# Shaping a nanobody against an acyl carrier protein

The site on this acyl carrier protein from Amycolatopsis posed a problem of mixed chemistry. Its helices displayed methionine, isoleucine and phenylalanine side chains close to a serine hydroxyl and several charged groups. Burying nonpolar surface is generally favorable, but stripping water from a polar group is costly unless a new partner replaces it, and a binder here had to manage both.

Every structure and change in binding below was predicted by computation, and none was measured.

Target sequence: MSLTVEKIHADVAELLGCDVAELKPETDLTDLGLDSMRIMGLVEQWRADGADTLEFADLAEQPNLGHWTKILTGNAA

Starting nanobody: QVQLQESGGGLVQAGGSLRLSCAVSGSSFFILDMDWYRQAPGKQRELVASLDFFGGTKYADSVKGRFTITRDNAKNTVYLQMNSLKPEDTAVYYCHAFALPRRDYRNIANYWGQGTQVTVSS

The two are predicted to dock like this:
């Protein structure tokens, strides 16, 4: 379980080809070019990084970093 | 398993219109993308229109402004509205889907329909 908020932001910025500074928690990532295949890429990557129960629907339901960081950082408490 | 069933093909005069349908059936699947491809005699299969999970669309240059892909989520059906048809649009049209089994988070699968013939006479 090595996923941090910083790693998640960096992975998304790299995937979308944008500056990390453009990634606010509320930004709809589909406005920055996120699509279903890119989400599957992140799911596969982040499963390998320790989020082994992550599903496509978990990310697709709310495609923004505010939601994603909550579900990925183990901050379920 | 996902099954794709195309309908709506046929013979039409140049300048006419057709609407293709692709009905999706199956259990425990999450559909990522749905696309229309076509293959004319002696040519390779080419992408015509694509509809992303989030509603984003893409079109081949040869059909932009004439073809529209849409989806009816309640019916699990994607459509291709084809207007201002030309003889060069004559082809077998195939529905294609990328899908994910909901209980198997690791494998994207490709599904193809059987194809529907569109013939545009001059």
């Amino acid at each position: 379980m090595s996923l941090t908020v910083e790693k998640i932001h960096a992975d998304v910025a790299e995937l979308l080809g944008c500056d990390v500074a453009e990634l606010k928690p509320e930004t709809d990532l589909t406005d920055l070019g996120l699509d279903s295949m890119r989400i599957m890429g992140l799911v596969e990557q982040w499963r390998a990084d320790g989020a082994d129960t992550l599903e496509f629907a978990d990310l697709a339901e709310q495609p923004n970093l505010g939601h994603w960081t909550k579900i990925l950082t183990g901050n379920a408490a | 398993q996902v099954q794709l069933q195309e309908s709506g093909g046929g013979l039409v005069q140049a300048g006419g219109s057709l609407r293709l349908s692709c009905a999706v059936s199956g259990s425990s699947f999450f559909i990522l993308d749905m696309d229309w491809y076509r293959q004319a005699p002696g040519k390779q299969r080419e992408l015509v229109a694509s509809l992303d999970f989030f509603g984003g669309t893409k079109y081949a240059d040869s059909v932009k402004g004439r073809f529209t892909i849409t989806r009816d989520n309640a019916k699990n059906t994607v459509y291709l509205q084809m207007n201002s048809l030309k003889p060069e649009d004559t082809a077998v049209y195939y529905c294609h889907a990328f899908a994910l089994p909901r209980r198997d988070y690791r494998n994207i699968a490709n599904y193809w329909g059987q194809g529907t013939q569109v013939t545009v006479s001059s």

Residues are numbered sequentially along each chain, without an antibody numbering scheme.

All three binding loops reached the target in the starting model. In CDR1, L32 lay against target M40 and F56, and D33 hydrogen-bonded to target S36. In CDR2, D52 bonded to the backbone of that serine, F53 met target F56 and A60, and F54 sat among target T30, D35, I39, A60 and P63. In CDR3, F98 touched target M37, L100 and I108 met target M40, and Y105 reached target R47 and E55. Each mutant was built on the best design so far, the incumbent, and compared with it.

## D33I and A99L

Introduced into the starting binder, D33I and A99L were a large improvement for predicted binding. In CDR1, position 33 gave up its hydrogen bond to target S36 and rested against target M37 instead. Binder L32 gained contact with the serine, while binder F98 lost the methionine. Position 99 in CDR3 had no stable contact before or after.

Replacing a carboxylate with a hydrocarbon beside a methionine plausibly made the surface cheaper to bury, although an indirect contribution from L99 could not be excluded. Both swaps were carried forward.

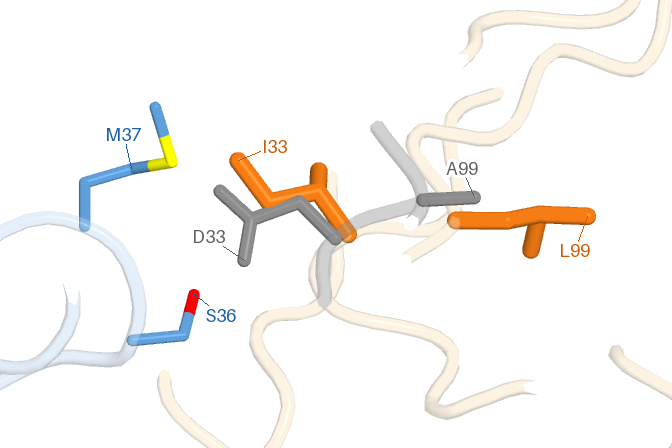
The D33I and A99L swaps, with old side chains in gray, new ones in orange, and target S36 and M37 in blue. Each close-up shows one of several predicted models, with close polar atoms joined by dashes; the text counts only contacts that most of the models share.

## F30I

F30I probably improved binding, according to the model. The CDR1 phenylalanine had touched target F56 and A57, whereas isoleucine kept only F56. Elsewhere, binder R106 came to lie against target R47. The compact branched side chain may have fitted the target's ring better despite its shorter reach. This mutant became the incumbent.

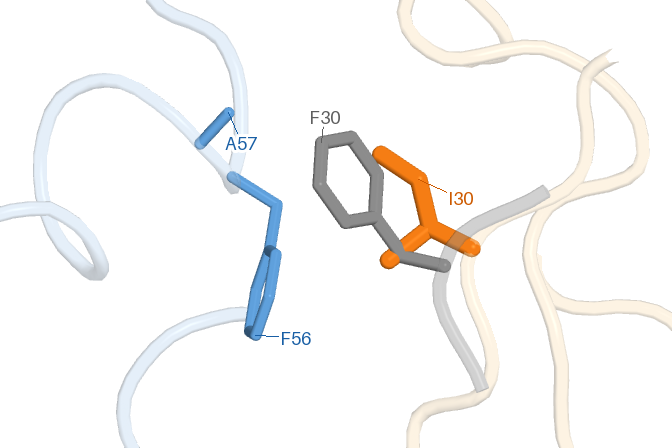
F30I beside target F56 and A57.

## F53I and I108V

F53I with I108V greatly weakened predicted binding to the target. In CDR2, position 53 kept target F56 but lost A60. In CDR3, position 108 kept target M40 but lost M37. Both swaps preserved nonpolar character while shrinking a side chain that had bridged neighboring target residues, so lost reach was a likely cause. The cost could not be divided between them, and neither was kept.

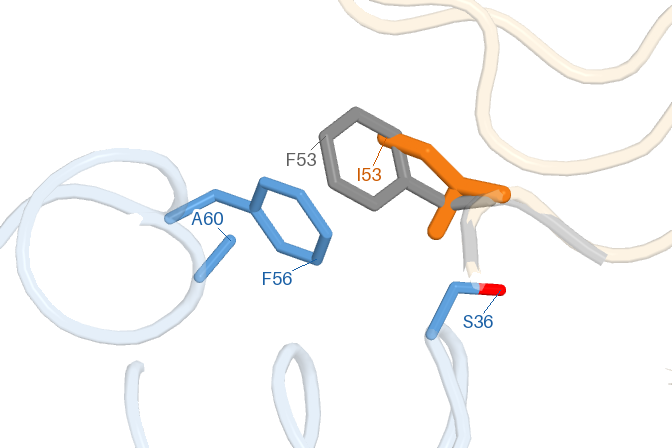
F53I with target S36, F56 and A60.

## F29L and F98M

Set against the incumbent, F29L with F98M came out stronger in computed binding. In CDR3, F98 no longer had a stable partner, but methionine reached target M37. A flexible thioether chain can bend into spaces that exclude a rigid ring, which may explain the gain. Position 29 in CDR1 made no lasting contact in either form, though its share was not tested separately. Both swaps joined the incumbent.

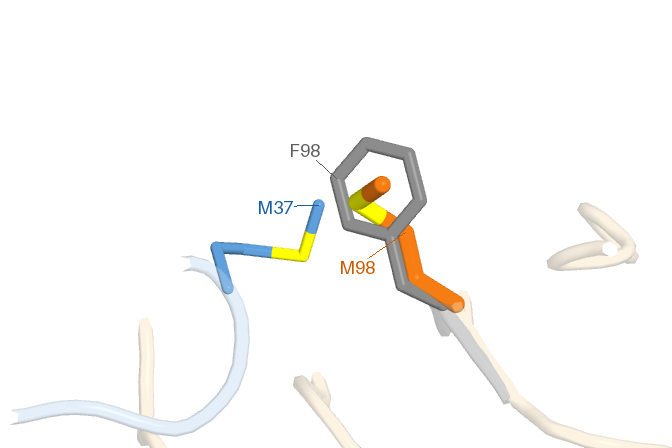
F98M next to target M37.

## F54G

When F54G was introduced, the verdict for predicted binding was severe impairment. The CDR2 ring had nestled among target T30, D35, I39, A60 and P63, and with glycine the model could no longer place the binder reliably. Glycine removes the side chain and loosens the backbone, and either effect could have cost the loop its anchor. The incumbent stood.

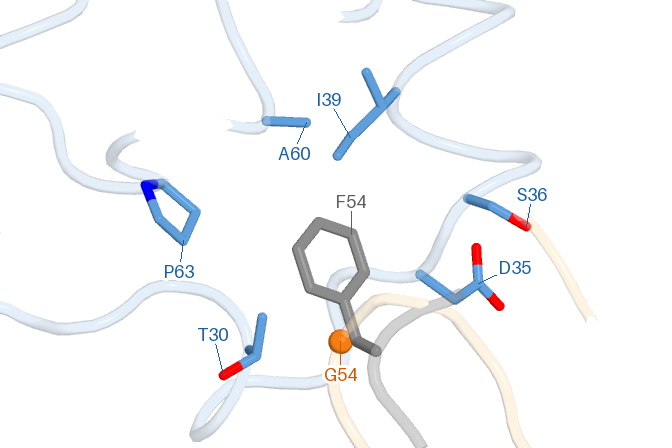
F54G amid target T30, D35, S36, I39, A60 and P63.

## D52H and F54V

What D52H and F54V produced was much weaker modelled binding. Binder D52 had hydrogen-bonded to both the backbone and the side chain of target S36, next to the patch covered by binder F54. The mutant's position was too uncertain to read new contacts from. Histidine presumably could not copy the carboxylate's geometry, and valine may have been too short to replace the ring. Both CDR2 swaps were discarded.

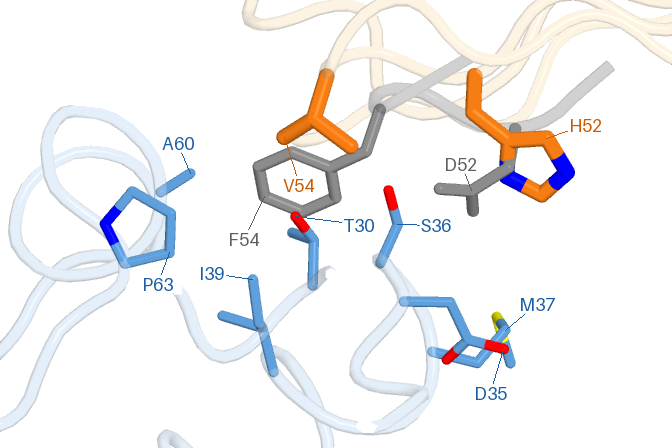
D52H and F54V near target T30, D35, S36, M37, I39, A60 and P63.

## I33F

Introduced into the incumbent, I33F was a setback for predicted binding. Phenylalanine still touched target M37, as isoleucine had. The contacts changed over in CDR3, where Y105 settled against target E44 and R47, and binder R106 let go of that arginine. These changes did not clearly explain the loss, although the ring may have been too bulky for its place in CDR1. I33 stayed.

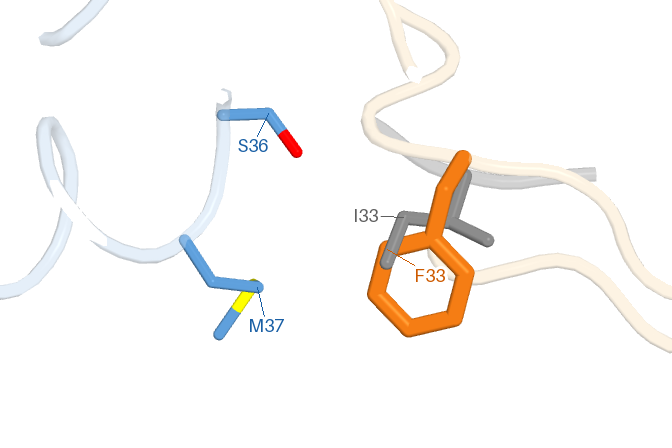
I33F beside target S36 and M37.

## I30F and I33D

I30F with I33D was predicted to impair binding severely. Both swaps restored starting residues in CDR1. F30 touched target A57 in place of F56, and D33 traded contact with target M37 for its old hydrogen bond to target S36, while binder L32 stopped packing against that serine. Regaining a hydrogen bond apparently did not repay the lost nonpolar contact and the cost of desolvating a charge. The pair was rejected.

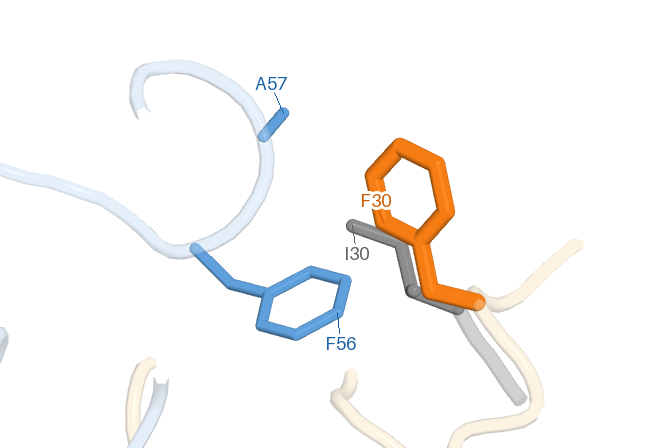
I30F with target F56 and A57.

## D52Q

D52Q sharply weakened computed binding to the target. The CDR2 aspartate had held target S36 through backbone and side chain, and the glutamine mutant yielded no dependable arrangement of the complex.

Binder D52 lay close to target D35, so removing its negative charge might have looked helpful. This single swap suggested that a short, well-placed hydrogen-bond acceptor was worth more than relief from the repulsion. D52 was retained.

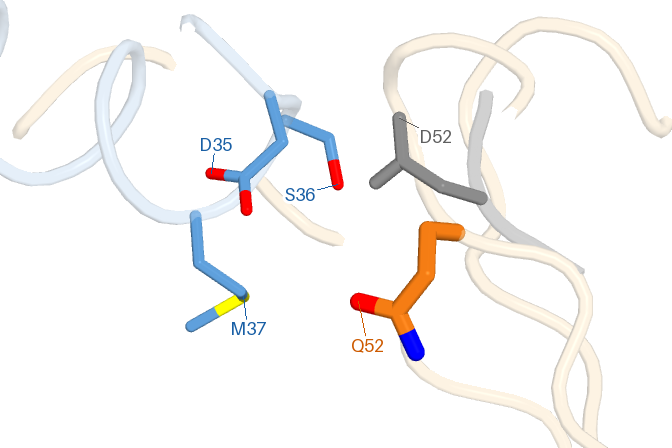
D52Q, laid onto the incumbent's pose, with target D35, S36 and M37.

## L32A and Y105D

Compared with the incumbent, L32A with Y105D was far weaker in predicted binding. In CDR1, alanine kept the backbone hydrogen bond to target S36 and still touched target M40 and F56, but no longer packed against the serine. Binder I33 and F53 picked up contacts with that serine, while binder D52 lost its packing against target D35 and binder I108 lost target M37.

Position 105 in CDR3 only grazed target R47 in either form. That made the missing leucine bulk the more obvious suspect, but the new charge could also have mattered. Neither swap was kept.

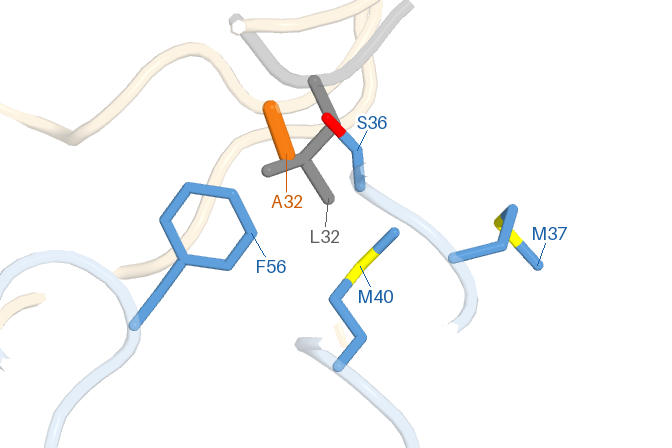
L32A among target S36, M37, M40 and F56.

## I30F and M98F

With I30F and M98F introduced, the computed verdict for binding was impairment. F30 in CDR1 again met target A57 instead of F56, and F98 in CDR3 failed to keep the methionine's contact with target M37. The result agreed with the earlier mutants in suggesting that these positions suited aliphatic chains better than rings. The incumbent was unchanged.

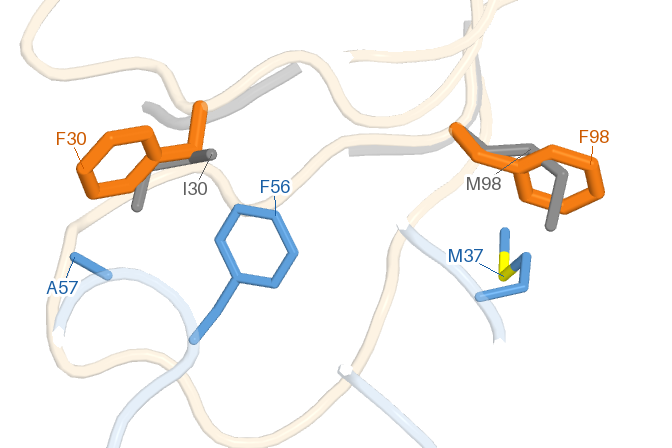
I30F and M98F with target M37, F56 and A57.

## F54I

What F54I produced was a steep fall in predicted binding. Without the ring spanning the target patch from T30 and I39 to A60 and P63, the model found no trustworthy placement for the binder. Isoleucine is strongly hydrophobic, so this isolated swap implied that the CDR2 position also depended on size and shape. F54 remained.

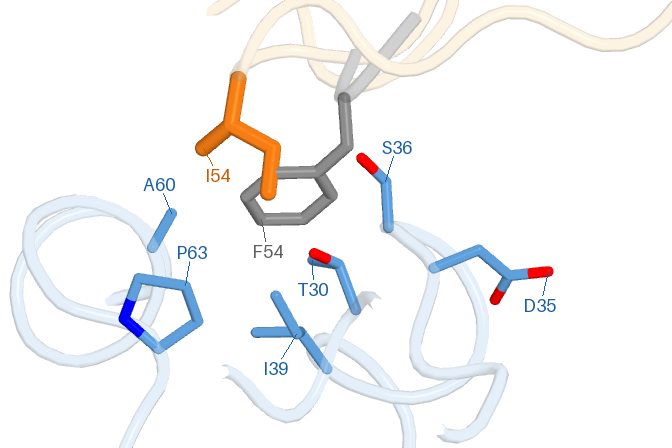
F54I amid target T30, D35, S36, I39, A60 and P63.

## F53I and F54L

Introduced together into CDR2, F53I and F54L were a setback for modelled binding. I53 kept target F56 and lost A60. L54 retained most of the ring's partners, losing target P63 and adding L34. Binder I33 and M98 both came away from target M37, and binder L32 lost its backbone bond to target S36. Meanwhile binder D52 packed against that serine, binder R103 made a backbone bond to target R47, and binder D104 approached the like charge of target E44.

Unlike glycine, valine or isoleucine at 54, leucine came with a defined complex, perhaps because it branches farther from the backbone, as phenylalanine does. The pair was still dropped.

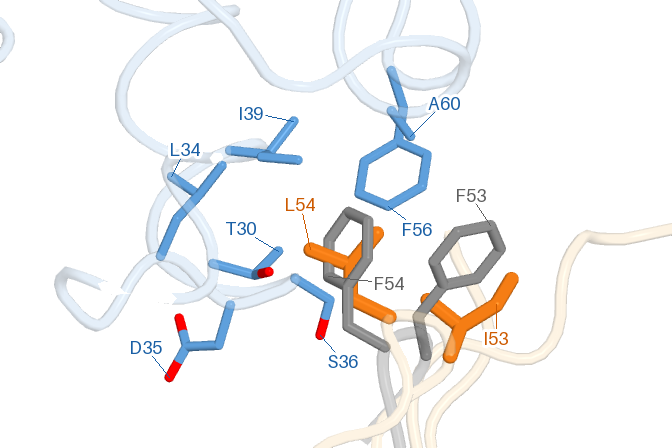
F53I and F54L with target T30, L34, D35, S36, I39, F56 and A60.

## I30G

I30G probably impaired binding by a wide margin, as modelled. The CDR1 contact with target F56 disappeared and the binder shifted on the target. Binder D52 no longer sat close to the like charge of target D35, but any relief was evidently too small to compensate. The isoleucine may therefore have helped set the binder's orientation, and it was retained.

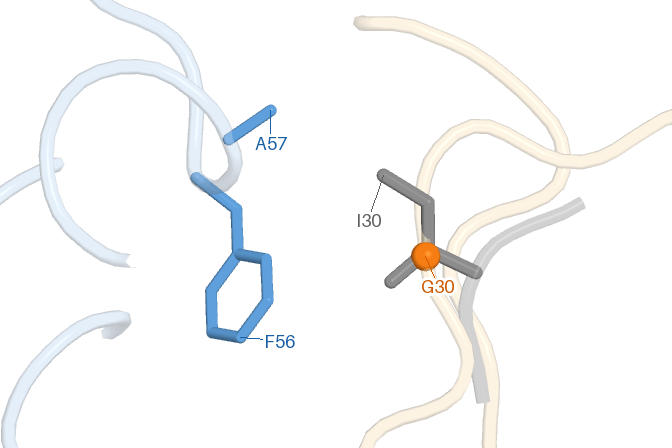
I30G beside target F56 and A57.

## L32G and R103I

L32G with R103I greatly weakened expected binding to the target. In CDR1, L32 had lain across target S36, M40 and F56, whereas R103 in CDR3 had only brushed target E55. The mutant could not be positioned with confidence. Loss of the leucine seemed the likelier cause, although neither swap was tested alone. Both were discarded.

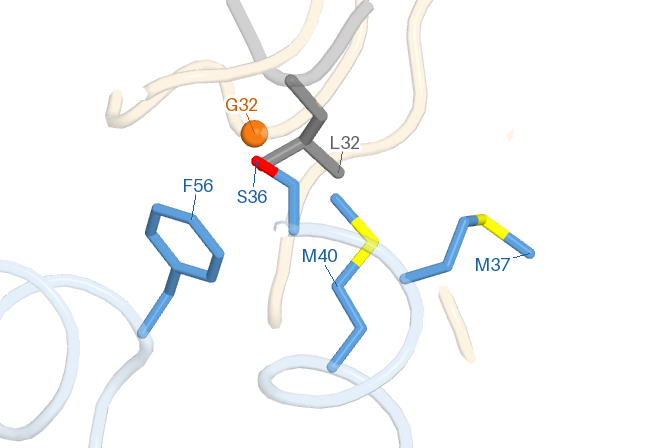
L32G among target S36, M37, M40 and F56.

## I33T and D52S

Against the incumbent, I33T with D52S was much weaker in predicted binding. I33 in CDR1 had covered target M37, and D52 in CDR2 had bonded to target S36. No reliable complex emerged for the mutant. Threonine offers less nonpolar surface than isoleucine, and serine lacks aspartate's reach and charge, so both interactions may have suffered. Neither swap was carried forward.

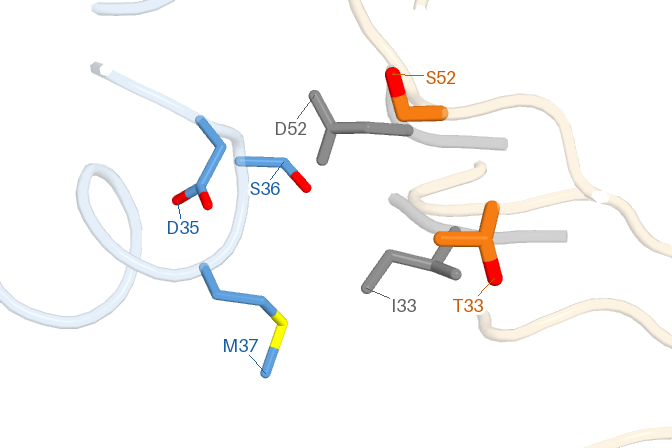
I33T and D52S with target D35, S36 and M37.

## The resulting design and what the target favors

The best design overall carried F29L, F30I, D33I, F98M and A99L. Its predicted binding was far better than that of the starting nanobody, and its interface was modelled with confidence.

Final nanobody: QVQLQESGGGLVQAGGSLRLSCAVSGSSLIILIMDWYRQAPGKQRELVASLDFFGGTKYADSVKGRFTITRDNAKNTVYLQMNSLKPEDTAVYYCHAMLLPRRDYRNIANYWGQGTQVTVSS

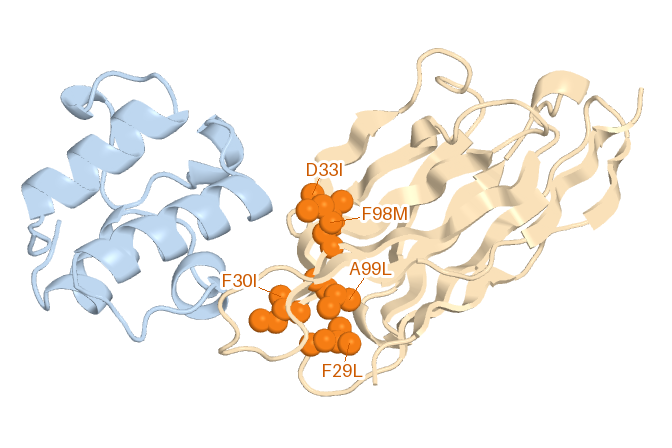
The whole final complex, with the target in pale blue, the binder in pale orange, and side chains that differ from the start as orange spheres.

The predictions favored a precise polar contact surrounded by fitted nonpolar side chains. Aspartate at binder position 52 supplied the hydrogen bonds to target S36, despite a nearby like charge. Phenylalanine at 54 covered the patch around target I39, A60 and P63. Isoleucine at 30 met target F56, and isoleucine at 33 met target M37. On the less direct evidence of paired swaps, the predictions also favored leucine at 32 across target S36, M40 and F56, phenylalanine at 53 across target F56 and A60, and methionine at 98 and isoleucine at 108 against the target's methionine surface.

They argued against replacing D52, putting glycine or a beta-branched residue at 54, trimming the nonpolar contacts, or placing a polar residue at 33. Extra bulk was no general remedy either: rings were favored at 53 and 54, but aliphatic chains fared better at 30, 33 and 98.